# Reading a minibinder interface on a DUF1064 protein

The surface our binder covers is a patch of aromatic and aliphatic side chains, carried on strands and loops and bordered by charged and polar residues. It belongs to a DUF1064 domain-containing protein from Candidatus Uhrbacteria. The binder is a 70-residue helical minibinder.

Target: MAQAIEIDQPGDEVDWSGIKLVSTPVGKRPDLSFNEVSYASLGELRVAQLLTKQRIPFVPDVRTSWQPLGGDREFVYVPDFIFVGKAYFWIGDGSLEPIHGLELKQRCSDGQYPKIGLKKITDLLRYRGIRIRLVDEMAARKMAYLPLYSIQ

Starting binder: DIGLEMAIRFLKFTLEHAEQNKGKPAIRKLIPKIKKMIKKAESLRGASAATRKKAIKEGVALMQEYDNLQ

Computed backbone of the complex, before any changes:
Amino acid sequence: MAQAIEIDQPGDEVDWSGIKLVSTPVGKRPDLSFNEVSYASLGELRVAQLLTKQRIPFVPDVRTSWQPLGGDREFVYVPDFIFVGKAYFWIGDGSLEPIHGLELKQRCSDGQYPKIGLKKITDLLRYRGIRIRLVDEMAARKMAYLPLYSIQ
Amino acid sequence: DIGLEMAIRFLKFTLEHAEQNKGKPAIRKLIPKIKKMIKKAESLRGASAATRKKAIKEGVALMQEYDNLQ
């Protein structure tokens, strides 16, 4: 599959082959459960609740992987949320940006996300065309809505 | 128009959330503004594209103001 440079329509060009649900709930808290799924933080629980309220289907903790060209080693990343079907981030002017999942991270004091956490997200986009958007953990806890639009 | 309908939907979610947090005086004062913005946006269904875009920007700004009060 050609990389992200070819995508003309949101979400239609993503290669989902080999993507499987992974049951590796390290750090999950039984007291943070919703619809029979346990989450690692209040922010993740809130996001799951909002996605459900907004009728945006998702699968938590989906294992994704890639192998760089010329490399002999598989790299693995498990995003917090992967959307089922087409989903878009609503920019607020009527514009929509394709989005395939979310990852919760806490921002540093300077307002930026830790650089180490961004490489796996950037690589997933580069090698699989999968777009993961970051959501600040503290902001997620108090969100009234996710600015997302989904087409089934 | 999907942009305007999403703005209306998100304003309604914001109103619901604000009502749950109206113990804070600043949030309580904002609730009437959110209600007015919803009515305004609903009345602009079928308006020109420029008018609808302006309403969307106003709605987004109000939702951001609410977020800043939390």
């Amino acid at each position: 599959m050609a990389q992200a440079i070819e995508i003309d329509q949101p979400g239609d060009e993503v290669d989902w082959s080999g993507i499987k649900l992974v049951s590796t709930p390290v750090g999950k808290r039984p007291d943070l459960s919703f619809n029979e799924v346990s989450y690692a933080s209040l922010g993740e629980l809130r996001v799951a609740q909002l996605l459900t309220k907004q009728r945006i289907p998702f699968v938590p903790d989906v294992r994704t992987s890639w192998q760089p060209l010329g490399g002999d080693r598989e790299f693995v990343y498990v995003p917090d949320f992967i959307f089922v079907g087409k989903a878009y981030f609503w920019i607020g002017d009527g514009s929509l940006e394709p989005i395939h999942g979310l990852e919760l991270k806490q921002r540093c004091s300077d307002g930026q996300y830790p650089k180490i956490g961004l490489k796996k997200i950037t690589d997933l986009l580069r090698y699989r065309g999968i777009r993961i958007r970051l959501v600040d953990e503290m902001a997620a806890r108090k969100m009234a809505y996710l600015p997302l639009y989904s087409i089934q | 128009d999907i942009g305007l309908e999403m703005a209306i939907r998100f304003l309604k979610f914001t109103l619901e959330h604000a009502e749950q947090n109206k113990g804070k005086p600043a949030i309580r004062k904002l609730i009437p503004k959110i209600k007015k913005m919803i009515k305004k946006a609903e009345s602009l269904r079928g308006a020109s594209a420029a008018t609808r875009k302006k309403a969307i920007k106003e709605g987004v700004a109000l939702m951001q103001e609410y977020d800043n009060l939390q």

The binder's first and third helices lie across target W90, Y145, P147 and Y149, with target K53, Q54, D93 and K142 around them. All structures and effects here come from computed predictions, not measurements.

Each mutant is compared with the reference, the best design so far, which is initially the starting binder. Changed residues always belong to the binder, and the partners they touch belong to the target.

## F10M/F13V/H17Q

In helix 1, F10 rests on W90, Y145 and P147, F13 on K53, Q54 and Y145, and H17 on A144. Interaction is predicted to be strongly disfavoured, with no reliable placement of the binder. Losing two phenyl rings together may leave the patch poorly covered.

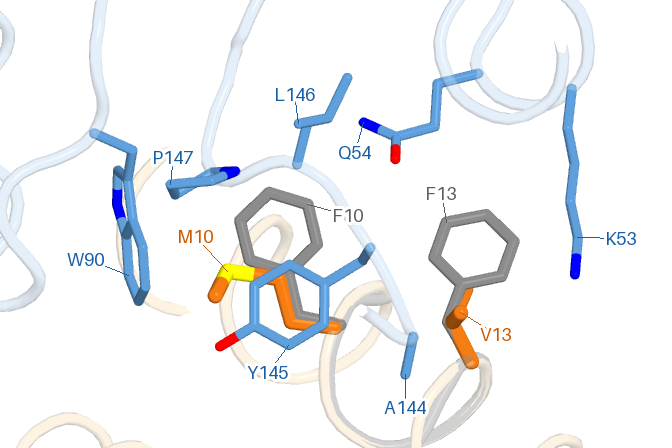
F10M and F13V overlaid on the reference pose near target W90 and Y145, with old side chains gray, new ones orange and target residues blue. Dashes in these pictures mark polar contacts in a single prediction; some don't hold up in repeat predictions, and the text doesn't count them.

## I2L/T14E/E16K

I2 touches Y149, T14 grazes A144 and Y145, and E16 forms a salt bridge with target K53. Against the reference, predicted binding is far worse, and the pose is uncertain. Lysine at 16 would face another positive charge, one plausible cause.

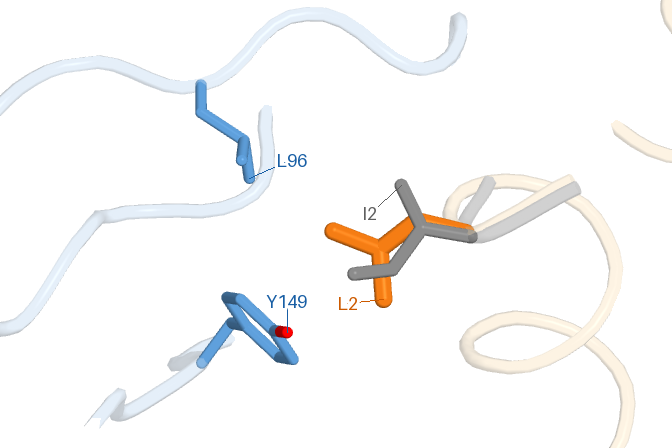
I2L overlaid on the reference pose beside target L96 and Y149.

## M6W/K53N/Q70K

M6 lies against W90 and Y149, binder K53 brushes D93, and the terminal Q70 touches K142 and hydrogen-bonds to its backbone. Predicted binding drops sharply, and no dependable pose emerges. Tryptophan may crowd its neighbours, while lysine at 70 may repel K142.

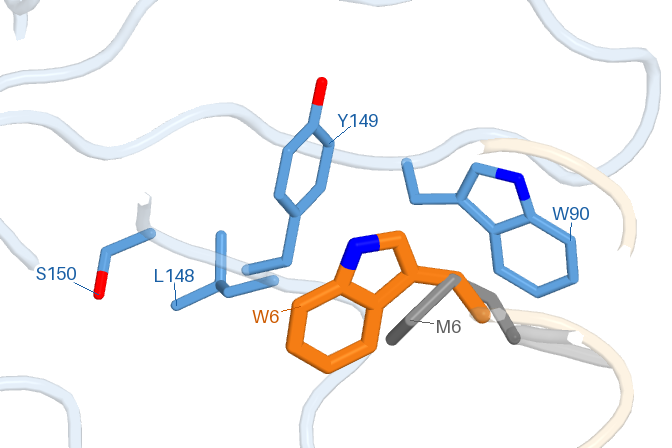
M6W beside target W90 and Y149.

## I2Y/F13Y/M63V

I2 meets Y149, while F13 and helix 3's M63 both touch Y145. In modelled binding, this mutant is severely impaired, with its position unresolved. Valine may fall short of Y145, or tyrosine at 13 may lack room.

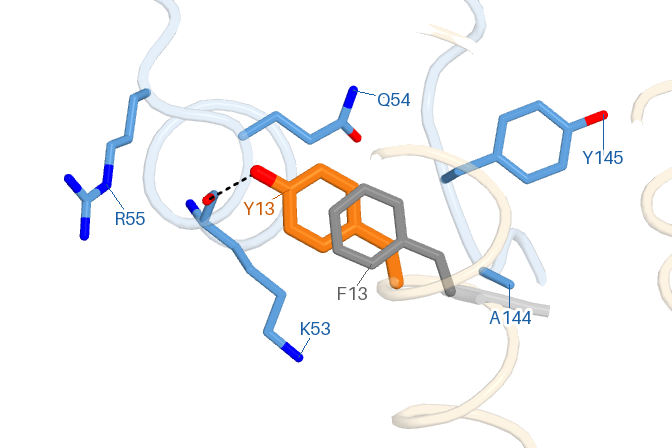
F13Y beside target K53, Q54 and Y145.

## F10H/V60Q

F10 and helix 3's V60 share W90, and V60 also touches G92. With these changes, the binder is expected to bind much less well. Yet H10 keeps phenylalanine's partners, and Q60 touches W90 and hydrogen-bonds to the G92 backbone. Burying two polar groups probably costs more than that bond returns.

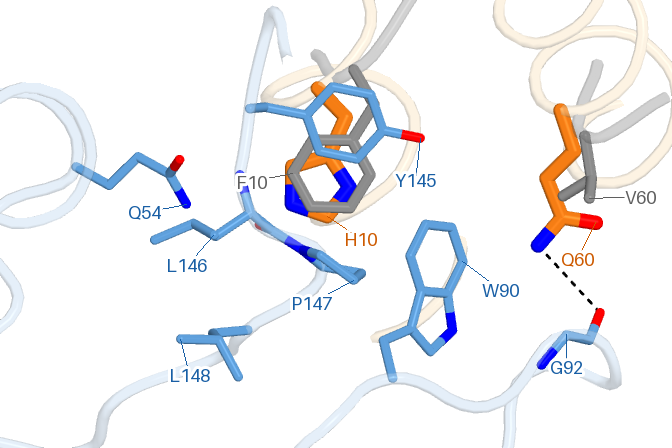
F10H and V60Q around target W90, G92 and Y145.

## F13G/E16R

Both F13 and E16 engage target K53, by packing and by charge respectively. The prediction strongly disfavours this mutant and cannot place it reliably. Glycine removes a side chain and tends to loosen helices, and arginine reverses the charge, so either could be responsible.

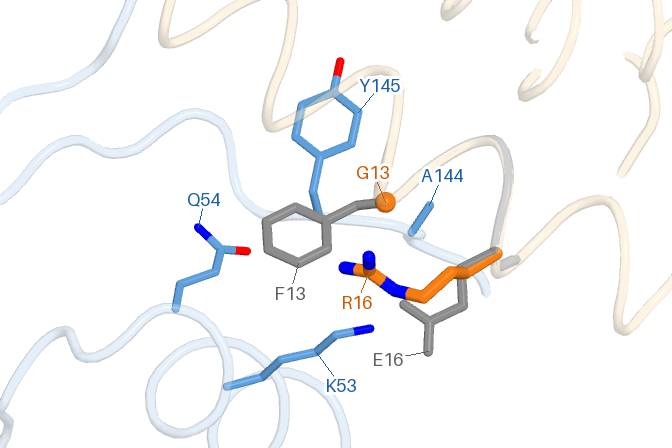
F13G and E16R overlaid on the reference pose near target K53 and Y145.

## M63F/Q70F

M63 contacts Y145, and Q70 holds the K142 backbone. The mutant ranks far below the reference in predicted binding, without a trustworthy pose. Phenylalanine cannot hydrogen-bond through its side chain at 70, and may be too rigid at 63.

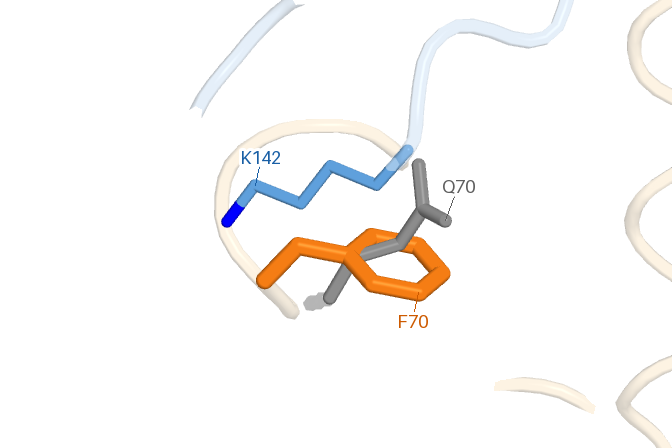
Q70F overlaid on the reference pose beside target K142.

## H17Y/V60F

H17 sits against A144, and V60 against W90 and G92. Computed binding falls steeply, and the docking is uncertain. Both side chains grow, so crowding is possible, but this pair cannot tell us where.

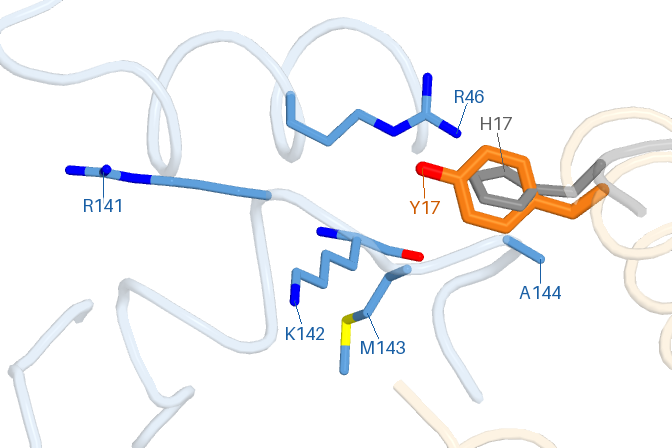
H17Y near target R46, K142 and A144.

## F10V/F13Q

F10 and F13 both cover Y145. Predicted binding is badly impaired, with no settled pose. A short branched residue and a polar amide probably make a poor cover for this aromatic surface.

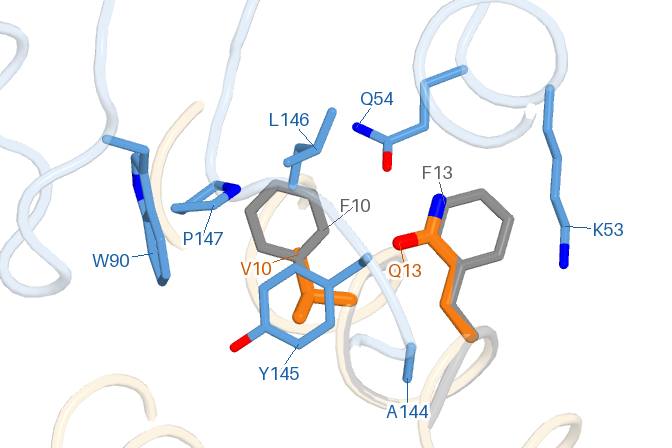
F10V and F13Q overlaid on the reference pose around target W90 and Y145.

## F10A/V60T/Q70M

F10 and V60 lie on W90, while Q70 meets K142. This binder is expected to bind far more weakly, and its placement is doubtful. The changes remove a ring, add a hydroxyl near W90 and discard an amide, and each could contribute.

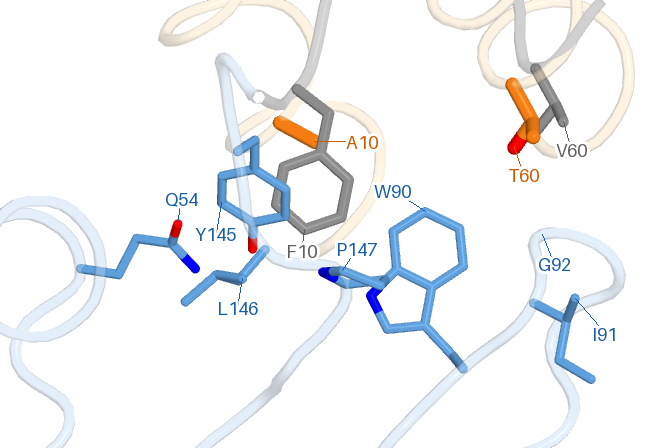
F10A and V60T around target W90, G92 and P147.

## E16I/I56R

E16 pairs with target K53, and I56 in helix 3 rests on W90. Interaction is predicted to be disfavoured. I16 only skims K53, whereas R56 touches W90 and D93 and hydrogen-bonds to the backbones of G92 and D93. These gains apparently do not offset losing a salt bridge and a hydrophobic side chain.

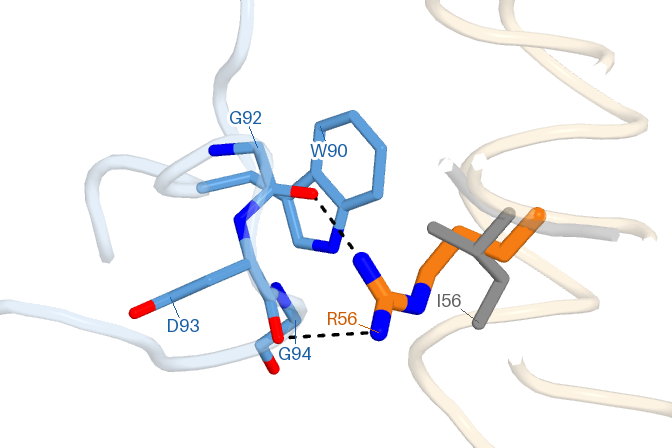
I56R beside target W90, G92 and D93.

## I2F/A7V/H17D

I2 touches Y149, A7 touches W90, and H17 touches A144. Predicted binding is worse than for the reference. All three contacts survive, F2 adds L96, and D17 forms a salt bridge with R46. The contacts do not explain the decline.

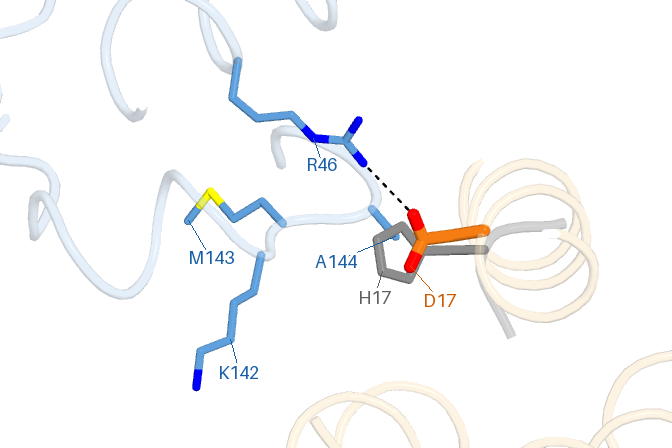
H17D near target R46 and A144.

## G3Y/F10L/M63K

G3 lies just within reach of W90 and G94, F10 spans W90, Y145 and P147, and M63 meets Y145. Modelled binding declines sharply, leaving no credible pose. Tyrosine may not fit where glycine does, leucine loses a ring, and lysine brings charge into a hydrophobic contact.

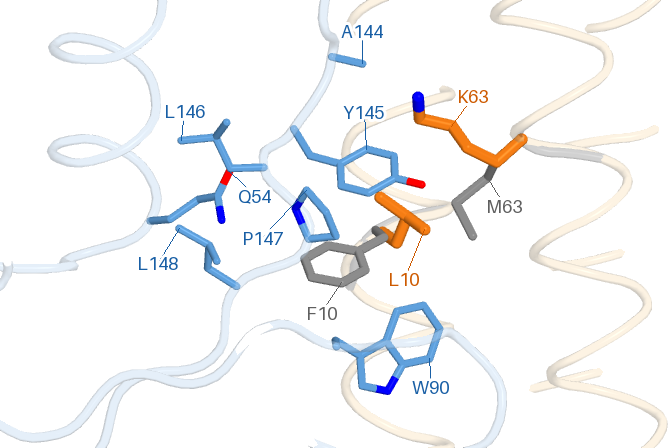
F10L and M63K overlaid on the reference pose near target W90 and Y145.

## M6L/F13L

M6 contacts W90 and Y149, and F13 contacts K53, Q54 and Y145. Predicted binding is greatly improved, and this mutant becomes the reference. Both leucines keep the same partners, so the contacts alone do not explain the gain. Leucine favours helices and may fit more snugly, though neither change can be credited separately.

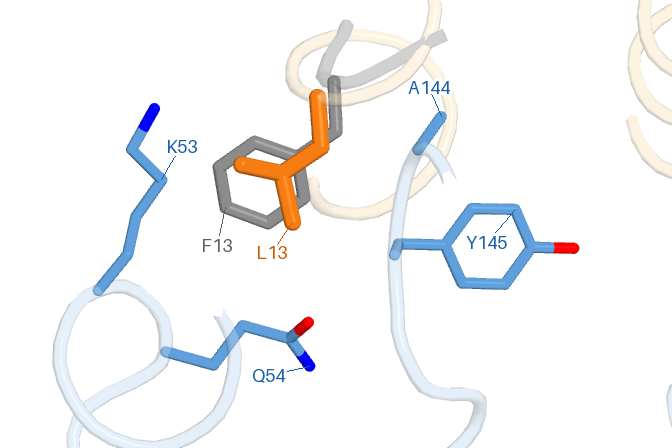
F13L beside target K53, Q54 and Y145.

## H17Q/E58Q/V60F

In the new reference, H17 touches A144 and hydrogen-bonds to the K142 backbone. E58 has no persistent partner, and V60 meets W90 and G92. With these changes, the binder is expected to bind better, and all three are carried forward alongside the leucines.

Q17 adds a hydrogen bond to the M143 backbone, F60 keeps valine's partners, and Q58 still makes no lasting contact. Elsewhere, the G3 backbone now hydrogen-bonds to W90, and binder K53 forms a salt bridge with D93, suggesting a closer seating. H17Q and V60F each appeared earlier in much poorer mutants, so their effects there may have been masked by accompanying changes or depended on the background.

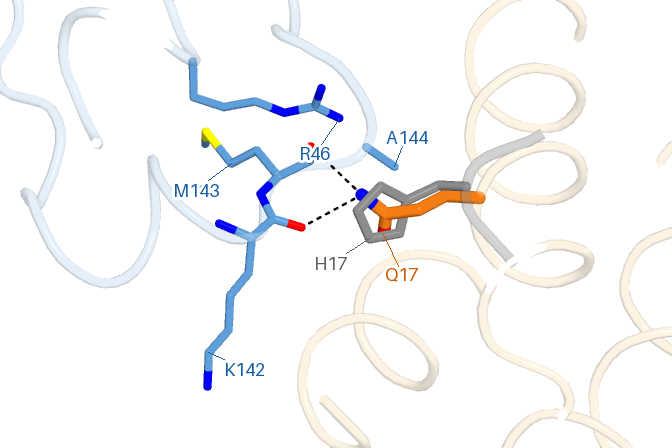
H17Q near target K142, M143 and A144.

## L6E/F10Y/L13D

L6, F10 and L13 form a hydrophobic stripe across Y149, W90, P147 and Y145. Interaction is predicted to be heavily disfavoured, and the binder's position becomes unclear. Burying two carboxylates is the likeliest cost, which leaves tyrosine's own effect unknown.

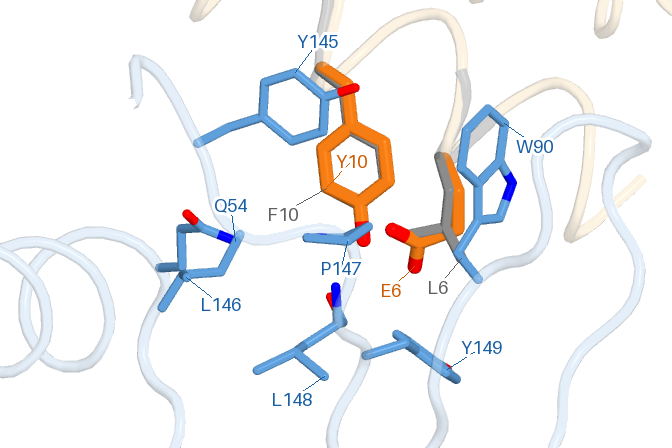
F10Y and L6E overlaid on the reference pose near target W90, Y145 and Y149.

## G3A/L13R/K57R

The G3 backbone bonds to W90, L13 touches target K53, Q54 and Y145, and K57 leans on D93. Compared with the reference, predicted binding is far worse, with no reliable pose. Arginine at 13 may repel target K53, and even a methyl group at 3 could obstruct the approach to W90.

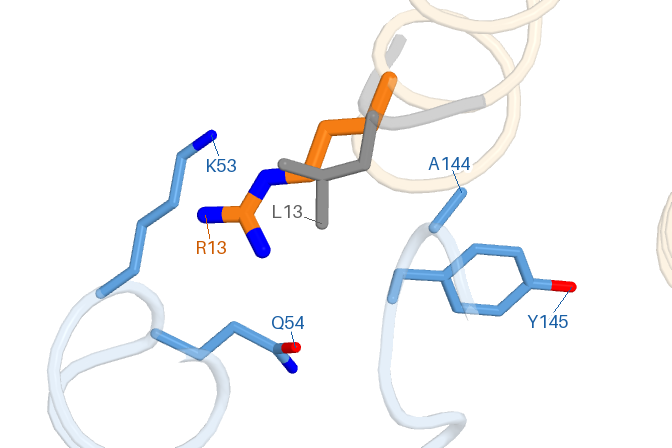
L13R beside target K53, Q54 and Y145.

## The final design and what this target wants

The best design carries M6L/F13L/H17Q/E58Q/V60F. Its predicted binding is far better than that of the starting binder, and its interface is modelled with confidence.

Final binder: DIGLELAIRFLKLTLEQAEQNKGKPAIRKLIPKIKKMIKKAESLRGASAATRKKAIKQGFALMQEYDNLQ

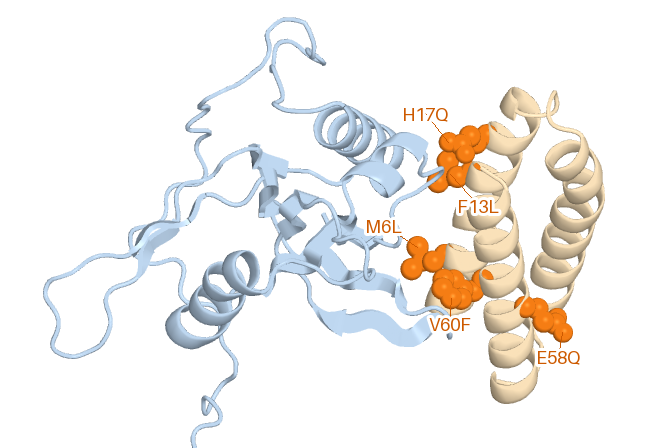
The final complex, with the target pale blue, the binder pale orange and side chains that differ from the start as orange spheres.

The predictions favour a hydrophobic core over target W90, Y145, P147 and Y149. Binder helix 1 supplies I2, L6, A7, F10 and L13, with G3 allowing a close approach, and helix 3 supplies I56, F60 and M63. Every mutant that replaces F10 fares far worse, although it is never changed alone.

At the rim, the predictions favour matched polar groups: binder E16 against target K53, binder K53 against target D93, Q17 at the backbone of K142 and M143, and Q70 at the backbone of K142.

They argue against charged or polar side chains in the core, positive charges facing target lysines, and added bulk at 3 or 6. Since every mutant combines changes, these preferences remain inferences, and an extra hydrogen bond or salt bridge does not by itself bring better predicted binding.